Designing a minibinder against UPF0102 protein E4695_05495

The surface this binder covers is a patch where a loop, its flanking strands and a helical stretch come together on UPF0102 protein E4695_05495 from Alcaligenaceae. The binder has 85 residues and faces the patch with its first two helices. Nothing here is measured in a lab: every structure and outcome is computed by a predictive model.

Target sequence: MSQPFTPAALARLAQRRALQRRTRGGNTQPKHLRQSPTQRIGQRYEDRAAQYLQEQGLCILTRNATSPFGEIDLIATDQHTLVFVEVRYRHHAYFDGAAASVNRSKQQRIRLSASFLLSHLCQQHFGGKLPPCRFDVVAFTDAELLWIPDAFT

Starting binder: SNSYNLSKNTVIEMLDFLEKKLDNGEMSQKEVAEVIKEREPKMSNFSEKTKEKVKELIKALEEGKAEKVKEVLKELKEELEKENQ

In silico complex, binder last:
């Protein structure tokens, strides 16, 4: 079942899901030394996303995975599916549109990074077999969380 | 921001990977050129000869000269193997 990706539809979905299930507010676990205010804000949203996805039944495999093409915020499994997660934080979500509006350059960097890491992930976690893969977005707008499975290909 | 200069082995892996995407039709030559250009600042530690080959590769990709691209890719990997990092 596909999800609507228009800004208005995403805002309504975020509102409903935030009211219906709020997993963890606030300060999560102790982390290593924080650096700049911007880095601390991003780390908090990534931590909240990881916790939320775990509560939805996903298993987090790796955080901040690096490649020559950039980083992937979270890598997880959803049963047998390998999931690459981009975590976004925006105050003006309707100017950016839906989570599918992750700009093309960023989407390409995520695809290239995932493709680069794939053989290693398969060896480490799937016995060398290629699993189904997908790209998810977890977007934070104001105080709301929106999880968009299969946000882009 | 900090010193993420790419090692020669990482660049070779990147180039091999991009070449496969190009050969499979999954990326255009212009798309590959853009990816390499974005990473060019992270290659500043390489020799001038290697950096000139990177520019030559980018130009060939932007001009759509497929046989030149393959030739320059081979030459660039040879130069990278001479690097001591």
């Amino acid at each position: 079942m596909s999800q609507p990706f228009t800004p208005a539809a995403l805002a309504r979905l975020a509102q409903r899901r935030a009211l219906q299930r709020r997993t963890r507010g606030g300060n999560t676990q102790p982390k290593h030394l924080r650096q700049s205010p911007t880095q601390r804000i991003g780390q908090r949203y990534e931590d909240r996303a990881a916790q939320y996805l775990q509560e939805q039944g996903l298993c987090i495999l790796t955080r901040n995975a690096t490649s020559p093409f950039g980083e992937i915020d979270l890598i997880a499994t959803d049963q047998h599916t390998l999931v690459f997660v981009e975590v976004r934080y925006r105050h003006h979500a309707y100017f950016d549109g839906a989570a599918a509006s992750v700009n093309r350059s960023k989407q390409q960097r995520i695809r290239l990074s995932a493709s680069f890491l794939l053989s290693h992930l398969c060896q480490q976690h799937f016995g060398g077999k290629l699993p189904p893969c997908r790209f998810d977005v977890v977007a934070f707008t104001d105080a709301e969380l929106l999880w968009i499975p299969d946000a882009f290909t | 921001s900090n010193s993420y200069n790419l090692s020669k082995n990482t660049v070779i892996e990147m180039l091999d990977f991009l070449e496969k995407k190009l050969d499979n039709g999954e990326m255009s030559q212009k798309e590959v050129a853009e990816v390499i250009k974005e990473r060019e600042p992270k290659m500043s530690n390489f020799s001038e000869k290697t950096k000139e080959k990177v520019k030559e590769l980018i130009k060939a990709l932007e001009e759509g000269k497929a046989e030149k691209v393959k030739e320059v890719l081979k030459e660039l990997k040879e130069e990278l193997e001479k690097e001591n990092q």

Each round mutates the incumbent, the best binder so far, and is compared with it. Mutated positions always belong to the binder.

Q: In round 1, what does M14->W do? M14, in helix 1, packs against P68 and F69 of the target loop.

A: The variant scores below the incumbent, and the model cannot place it with confidence. The rigid tryptophan ring probably fits this spot less well than a flexible methionine.

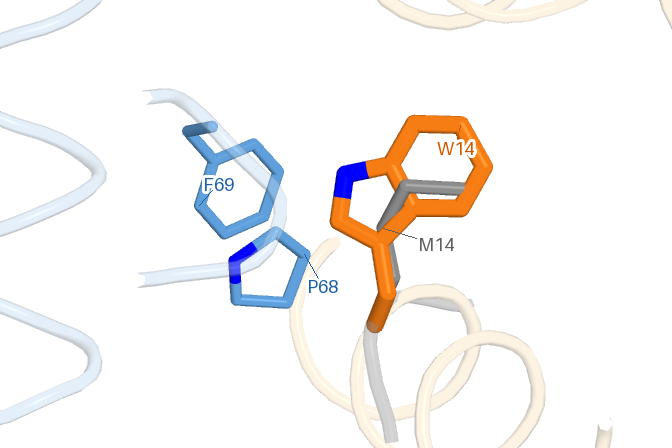
M14->W overlaid on the earlier pose near target P68 and F69, with the old side chain gray, the new one orange and the target blue. In every panel, a dashed line is a polar contact in that particular model; the description keeps to bonds found in a majority of the models.

Q: Round 2 tries E38->V in helix 2, where the glutamate only grazes target S105 and R109. Does it matter?

A: It is less likely to bind, by the model, and no reliable pose emerges. Valine removes a negative charge near the target's arginine and suits helices poorly; either could contribute.

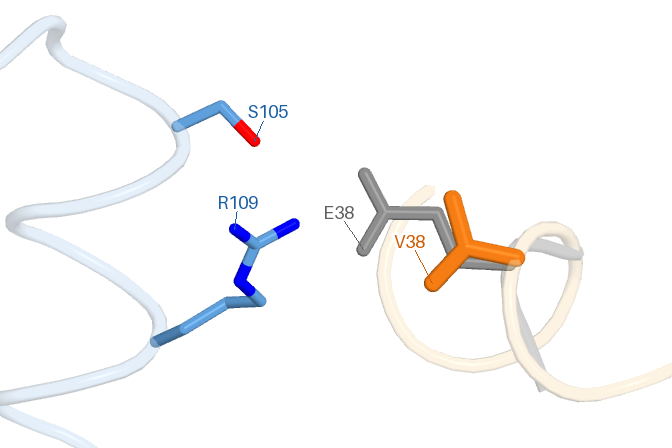
E38->V overlaid on the earlier pose near target S105 and R109.

Q: Round 3 combines K30->A + E40->Q in helix 2 with S44->A in a loop. None of these residues holds a steady target contact. What follows?

A: The variant scores far above the incumbent and replaces it, so all three mutations carry forward. The new residues make no lasting contacts either, and binder R39 loses its hydrogen bond to the target F69 backbone. The contacts do not explain the gain, and no single mutation can be credited.

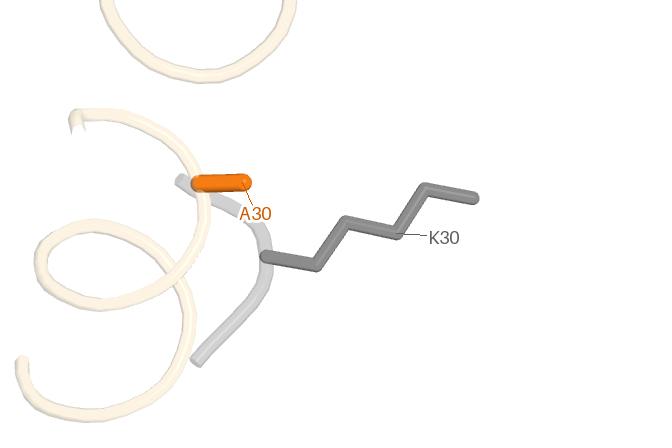
K30->A, with no target residue close enough to draw.

Q: E13, in helix 1, lies against target F116. How does E13->I fare in round 4?

A: By the model, it is far less likely to bind, with no dependable pose. A greasy residue beside a phenylalanine seems reasonable, but glutamate may offer something isoleucine cannot: a flexible stem for the ring and a charged tip for water.

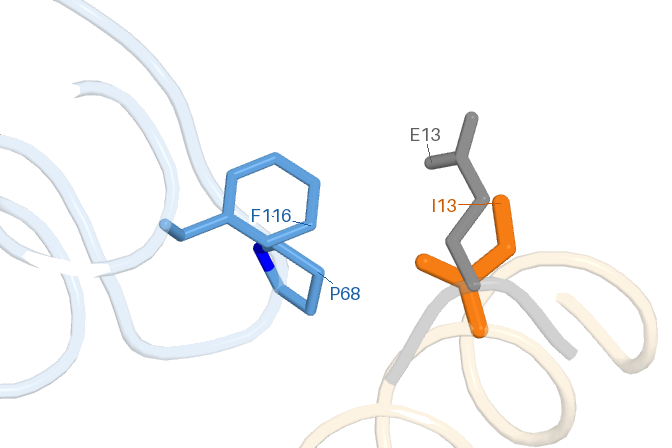
E13->I near target P68 and F116.

Q: R39, in helix 2, hydrogen-bonds to the target P68 backbone and packs on F69, while sitting near the like charge of target R109. What comes of R39->G in round 5?

A: This scores below the incumbent. G39 keeps no steady contact and the binder shifts. Any relief from charge repulsion seems outweighed by losing the arginine's hold on the loop.

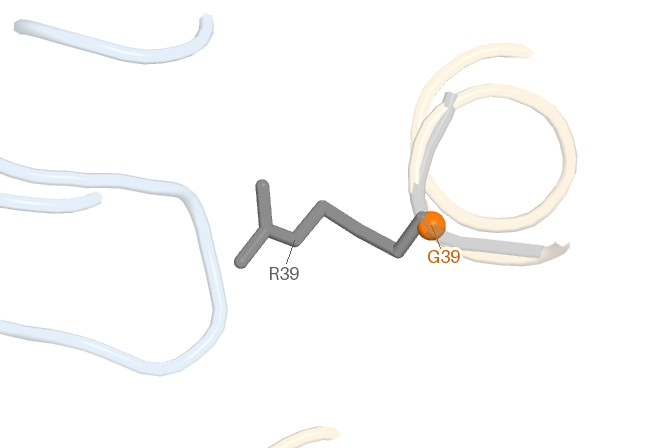
R39->G, with the old binder overlaid on the new pose and no target residue close enough to draw.

Q: Round 6 tests F17->N in helix 1, where the ring meets target F69, S115 and F116. What is the result?

A: The variant falls far below the incumbent and has no trustworthy pose. A small polar amide presumably cannot replace a ring that bridges two target phenylalanines.

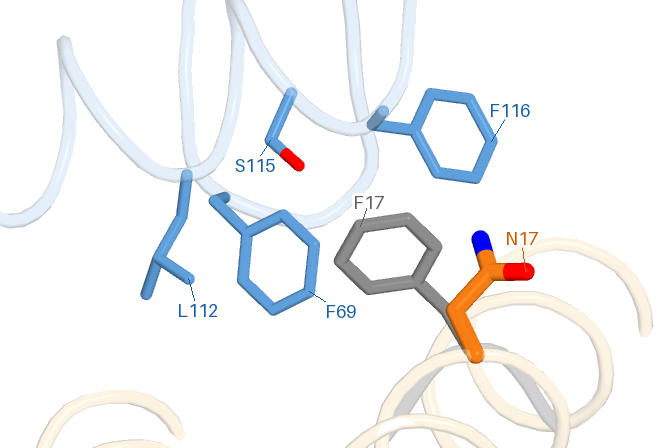
F17->N overlaid on the earlier pose near target F69, L112, S115 and F116.

Q: T10, in helix 1, rests on target P68. What happens with T10->M in round 7?

A: It is more likely to bind, by the model, and becomes the incumbent. M10 touches target S67 as well as P68, and binder L6 now packs on P68 too. The longer nonpolar side chain may help cover the proline.

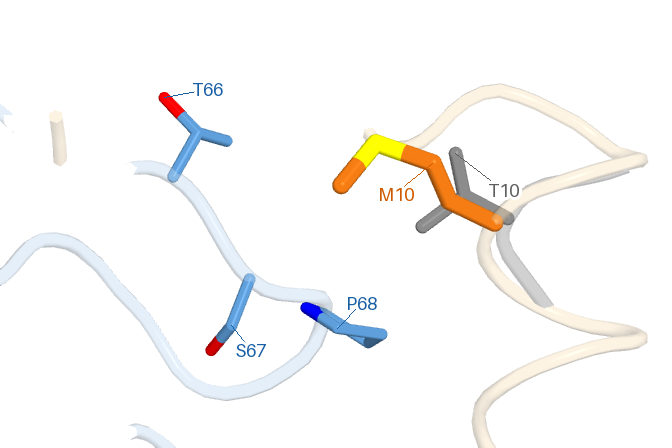
T10->M near target T66, S67 and P68.

Q: Round 8 makes R39->K, keeping the charge of the residue that holds the target P68 backbone and F69 ring. How does it compare?

A: It scores far below the incumbent. K39 hydrogen-bonds to the backbones of P68 and F69 and still packs on F69, while binder E38 loses a hydrogen bond it has by now formed with target S105. These contacts hardly account for so large a drop; arginine's broad, flat tip may simply fit better.

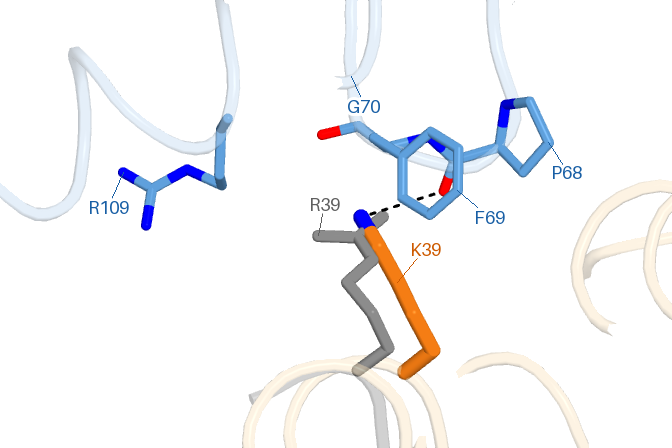
R39->K near target P68, F69, G70 and R109.

Q: L18, in helix 1, packs against target F69. What does L18->E bring in round 9?

A: The model finds it far less likely to bind and settles on no firm pose. Burying a charge against an aromatic ring is probably costly.

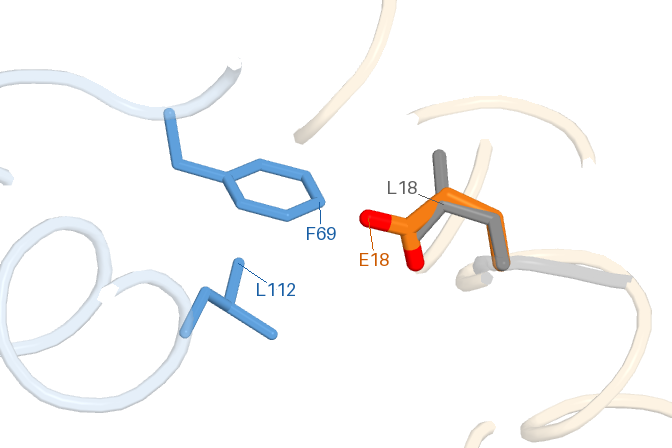
L18->E overlaid on the earlier pose near target F69 and L112.

Q: Round 10 joins M14->E + F17->M + E38->L. On the target, M14 covers P68 and F69, F17 meets F69, S115 and F116, and E38 hydrogen-bonds to S105 and forms a salt bridge with R109. How does the set do?

A: It scores far below the incumbent, without a credible pose. It puts a charge in a nonpolar patch, removes a ring and gives up a salt bridge, but their shares cannot be separated.

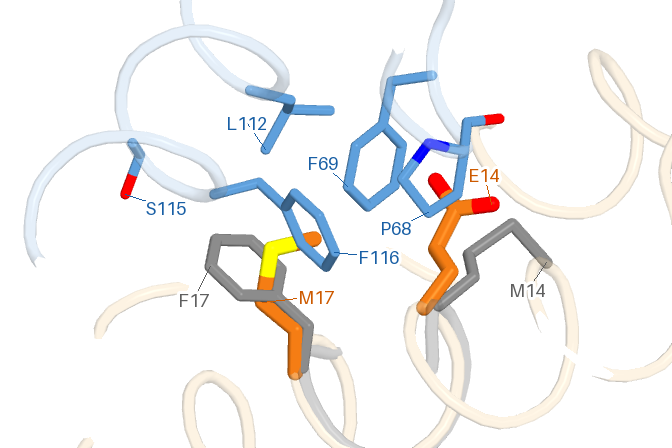
F17->M and M14->E overlaid on the earlier pose near target P68, F69, L112, S115 and F116.

Q: Round 11 shortens the acid that pairs with target S105 and R109. What is the effect of E38->D?

A: The variant scores above the incumbent and takes its place. D38 keeps the salt bridge with R109 but not the bond to S105. The charge pair appears to be what counts, and a shorter side chain may hold it with less freedom to wander.

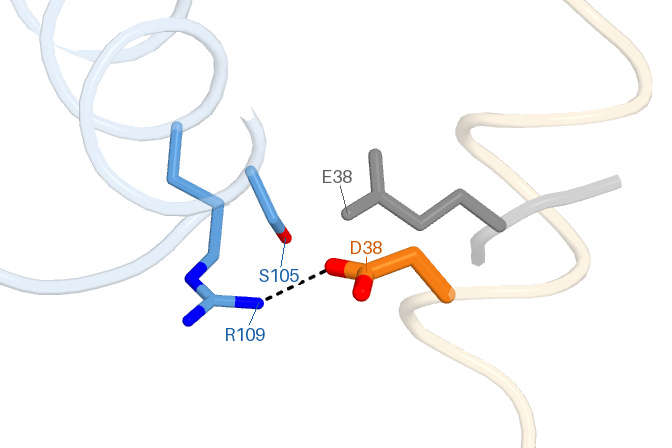
E38->D near target S105 and R109.

Q: E26 sits in a binder loop with no steady target contact. What does E26->L change in round 12?

A: It scores about level with the incumbent, which stays. L26 also stays clear of the target, and binder M27 loses its packing on target L112, a contact that may therefore matter little.

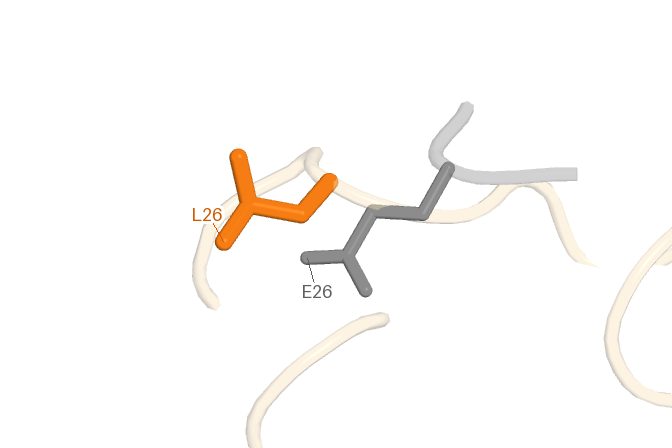
E26->L, with no target residue close enough to draw.

Q: Round 13 applies E13->D + K21->L + R39->W. E13 lies on target F116, K21 in helix 1 hydrogen-bonds to target S115, and R39 holds the target loop. Where does this land?

A: It is far less likely to bind, by the model, and its placement is uncertain. A shorter acid and the removal of two flexible hydrogen-bond donors could each hurt; none is isolated here.

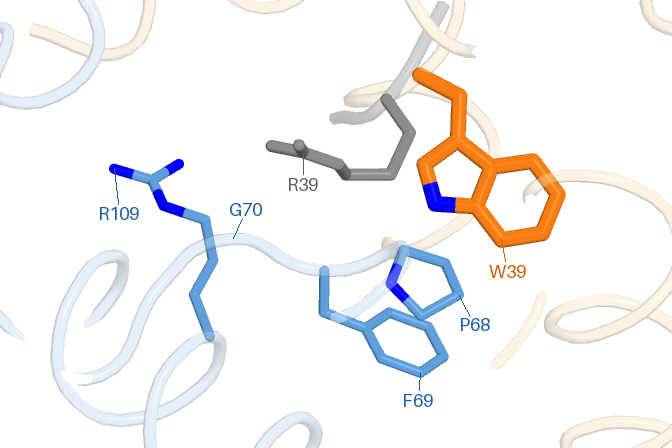
R39->W overlaid on the earlier pose near target P68, F69, G70 and R109.

Q: Round 14 tries R39->M, removing the charge near target R109 from the residue that touches P68 and F69. What does the model say?

A: The variant scores far below the incumbent. M39 still packs on F69 but cannot donate the backbone hydrogen bond. Packing alone seems insufficient, and since lysine also fares poorly, arginine's combination of shape and bonding probably matters.

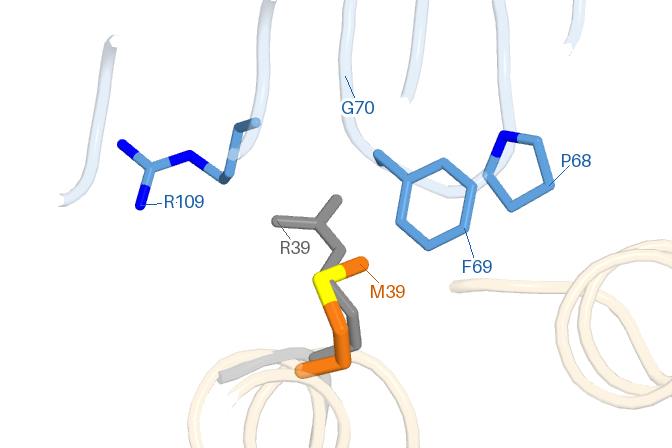
R39->M near target P68, F69, G70 and R109.

Q: Round 15 is Y4->N + E26->L + R39->M. Loop residues Y4 and E26 have no steady target contact, while R39 engages target P68 and F69. What happens together?

A: The set scores below the incumbent. N4 and L26 make no stable contacts, and M39 only brushes P68, F69 and R109. Losing arginine is the likely cost, though the contacts do not show why the drop is milder than with R39->M alone.

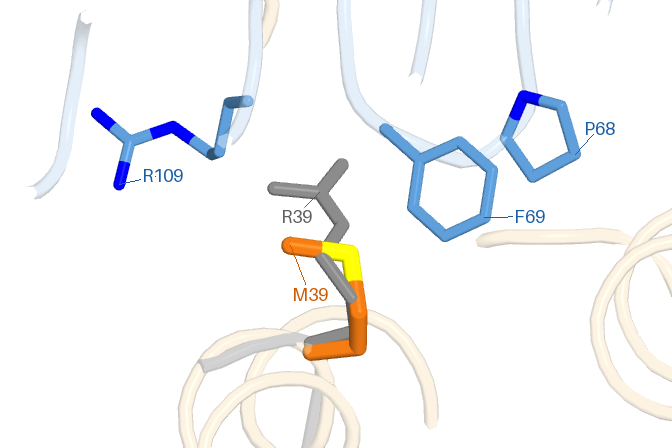
R39->M near target P68, F69 and R109, with the old binder overlaid on the new pose.

Q: How does M14->V, at the position covering target P68 and F69, do in round 16?

A: By the model, it is far less likely to bind. V14 touches the same two residues, so the difference presumably lies in fit. With both tryptophan and valine faring worse, methionine's length and flexibility appear to suit this spot.

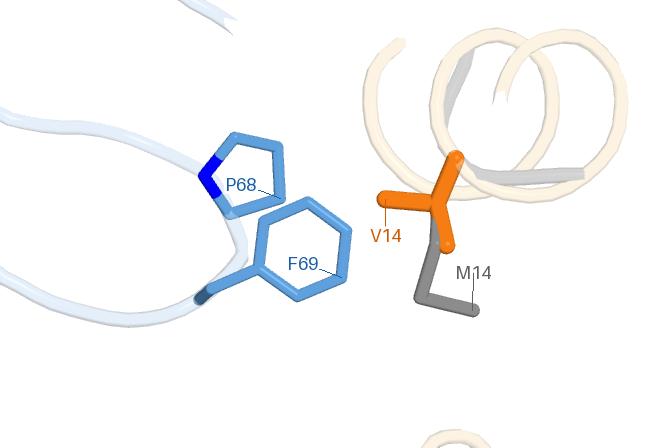
M14->V near target P68 and F69, with the old binder overlaid on the new pose.

Q: Round 17 combines L6->F + F17->L + R39->L. Loop residue L6 rests on target P68, F17 spans target F69, S115 and F116, and R39 holds the target loop. What results?

A: The variant scores below the incumbent and adopts a different pose. F6 now meets S115, L17 touches only F69, and L39 lies on F116. These nonpolar replacements seem to rearrange the interface, with no one of them clearly responsible.

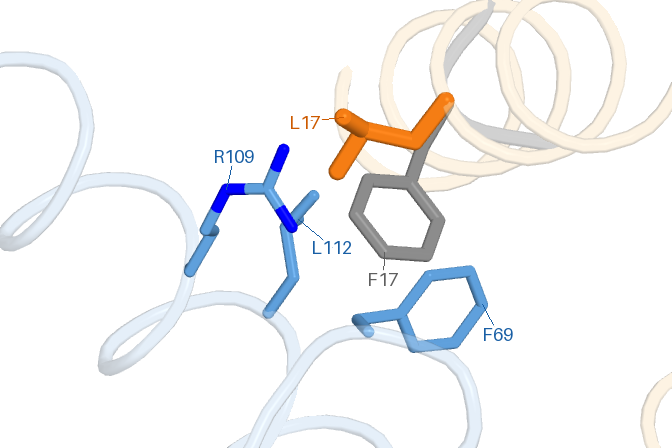
F17->L near target F69, R109 and L112, with the old binder overlaid on the new pose.

The best design is the round 11 incumbent, carrying T10->M + K30->A + E38->D + E40->Q + S44->A. It scores far above the start, with a confidently predicted interface.

Final binder: SNSYNLSKNMVIEMLDFLEKKLDNGEMSQAEVAEVIKDRQPKMANFSEKTKEKVKELIKALEEGKAEKVKEVLKELKEELEKENQ

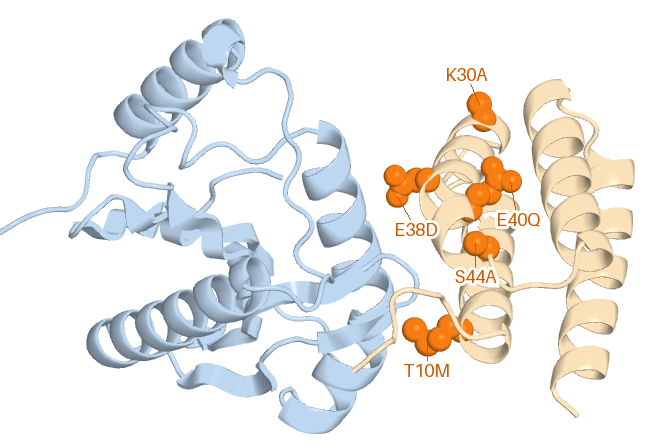
The final complex, with the target pale blue, the binder pale orange and side chains that differ from the start as orange spheres.

The predictions favor a nonpolar cover over target P68 and F69: flexible methionine at binder position 14, an aromatic ring at 17 that also reaches target F116, and leucine at 18. Binder L6 and V35 add packing. Methionine is favored over threonine at 10, although it is not among the final model's steady contacts.

Around that core, the predictions favor glutamate at 13 against target F116, a short acid at 38 paired with target R109, and arginine at 39 holding the loop backbone despite the nearby like charge. Binder K21 hydrogen-bonds to target S115 but is never tested alone. The model disfavors polar or charged residues in the core, bulky or short branched ones at 14, branched nonpolar ones at 13 and 38, and every tested replacement of R39, even lysine.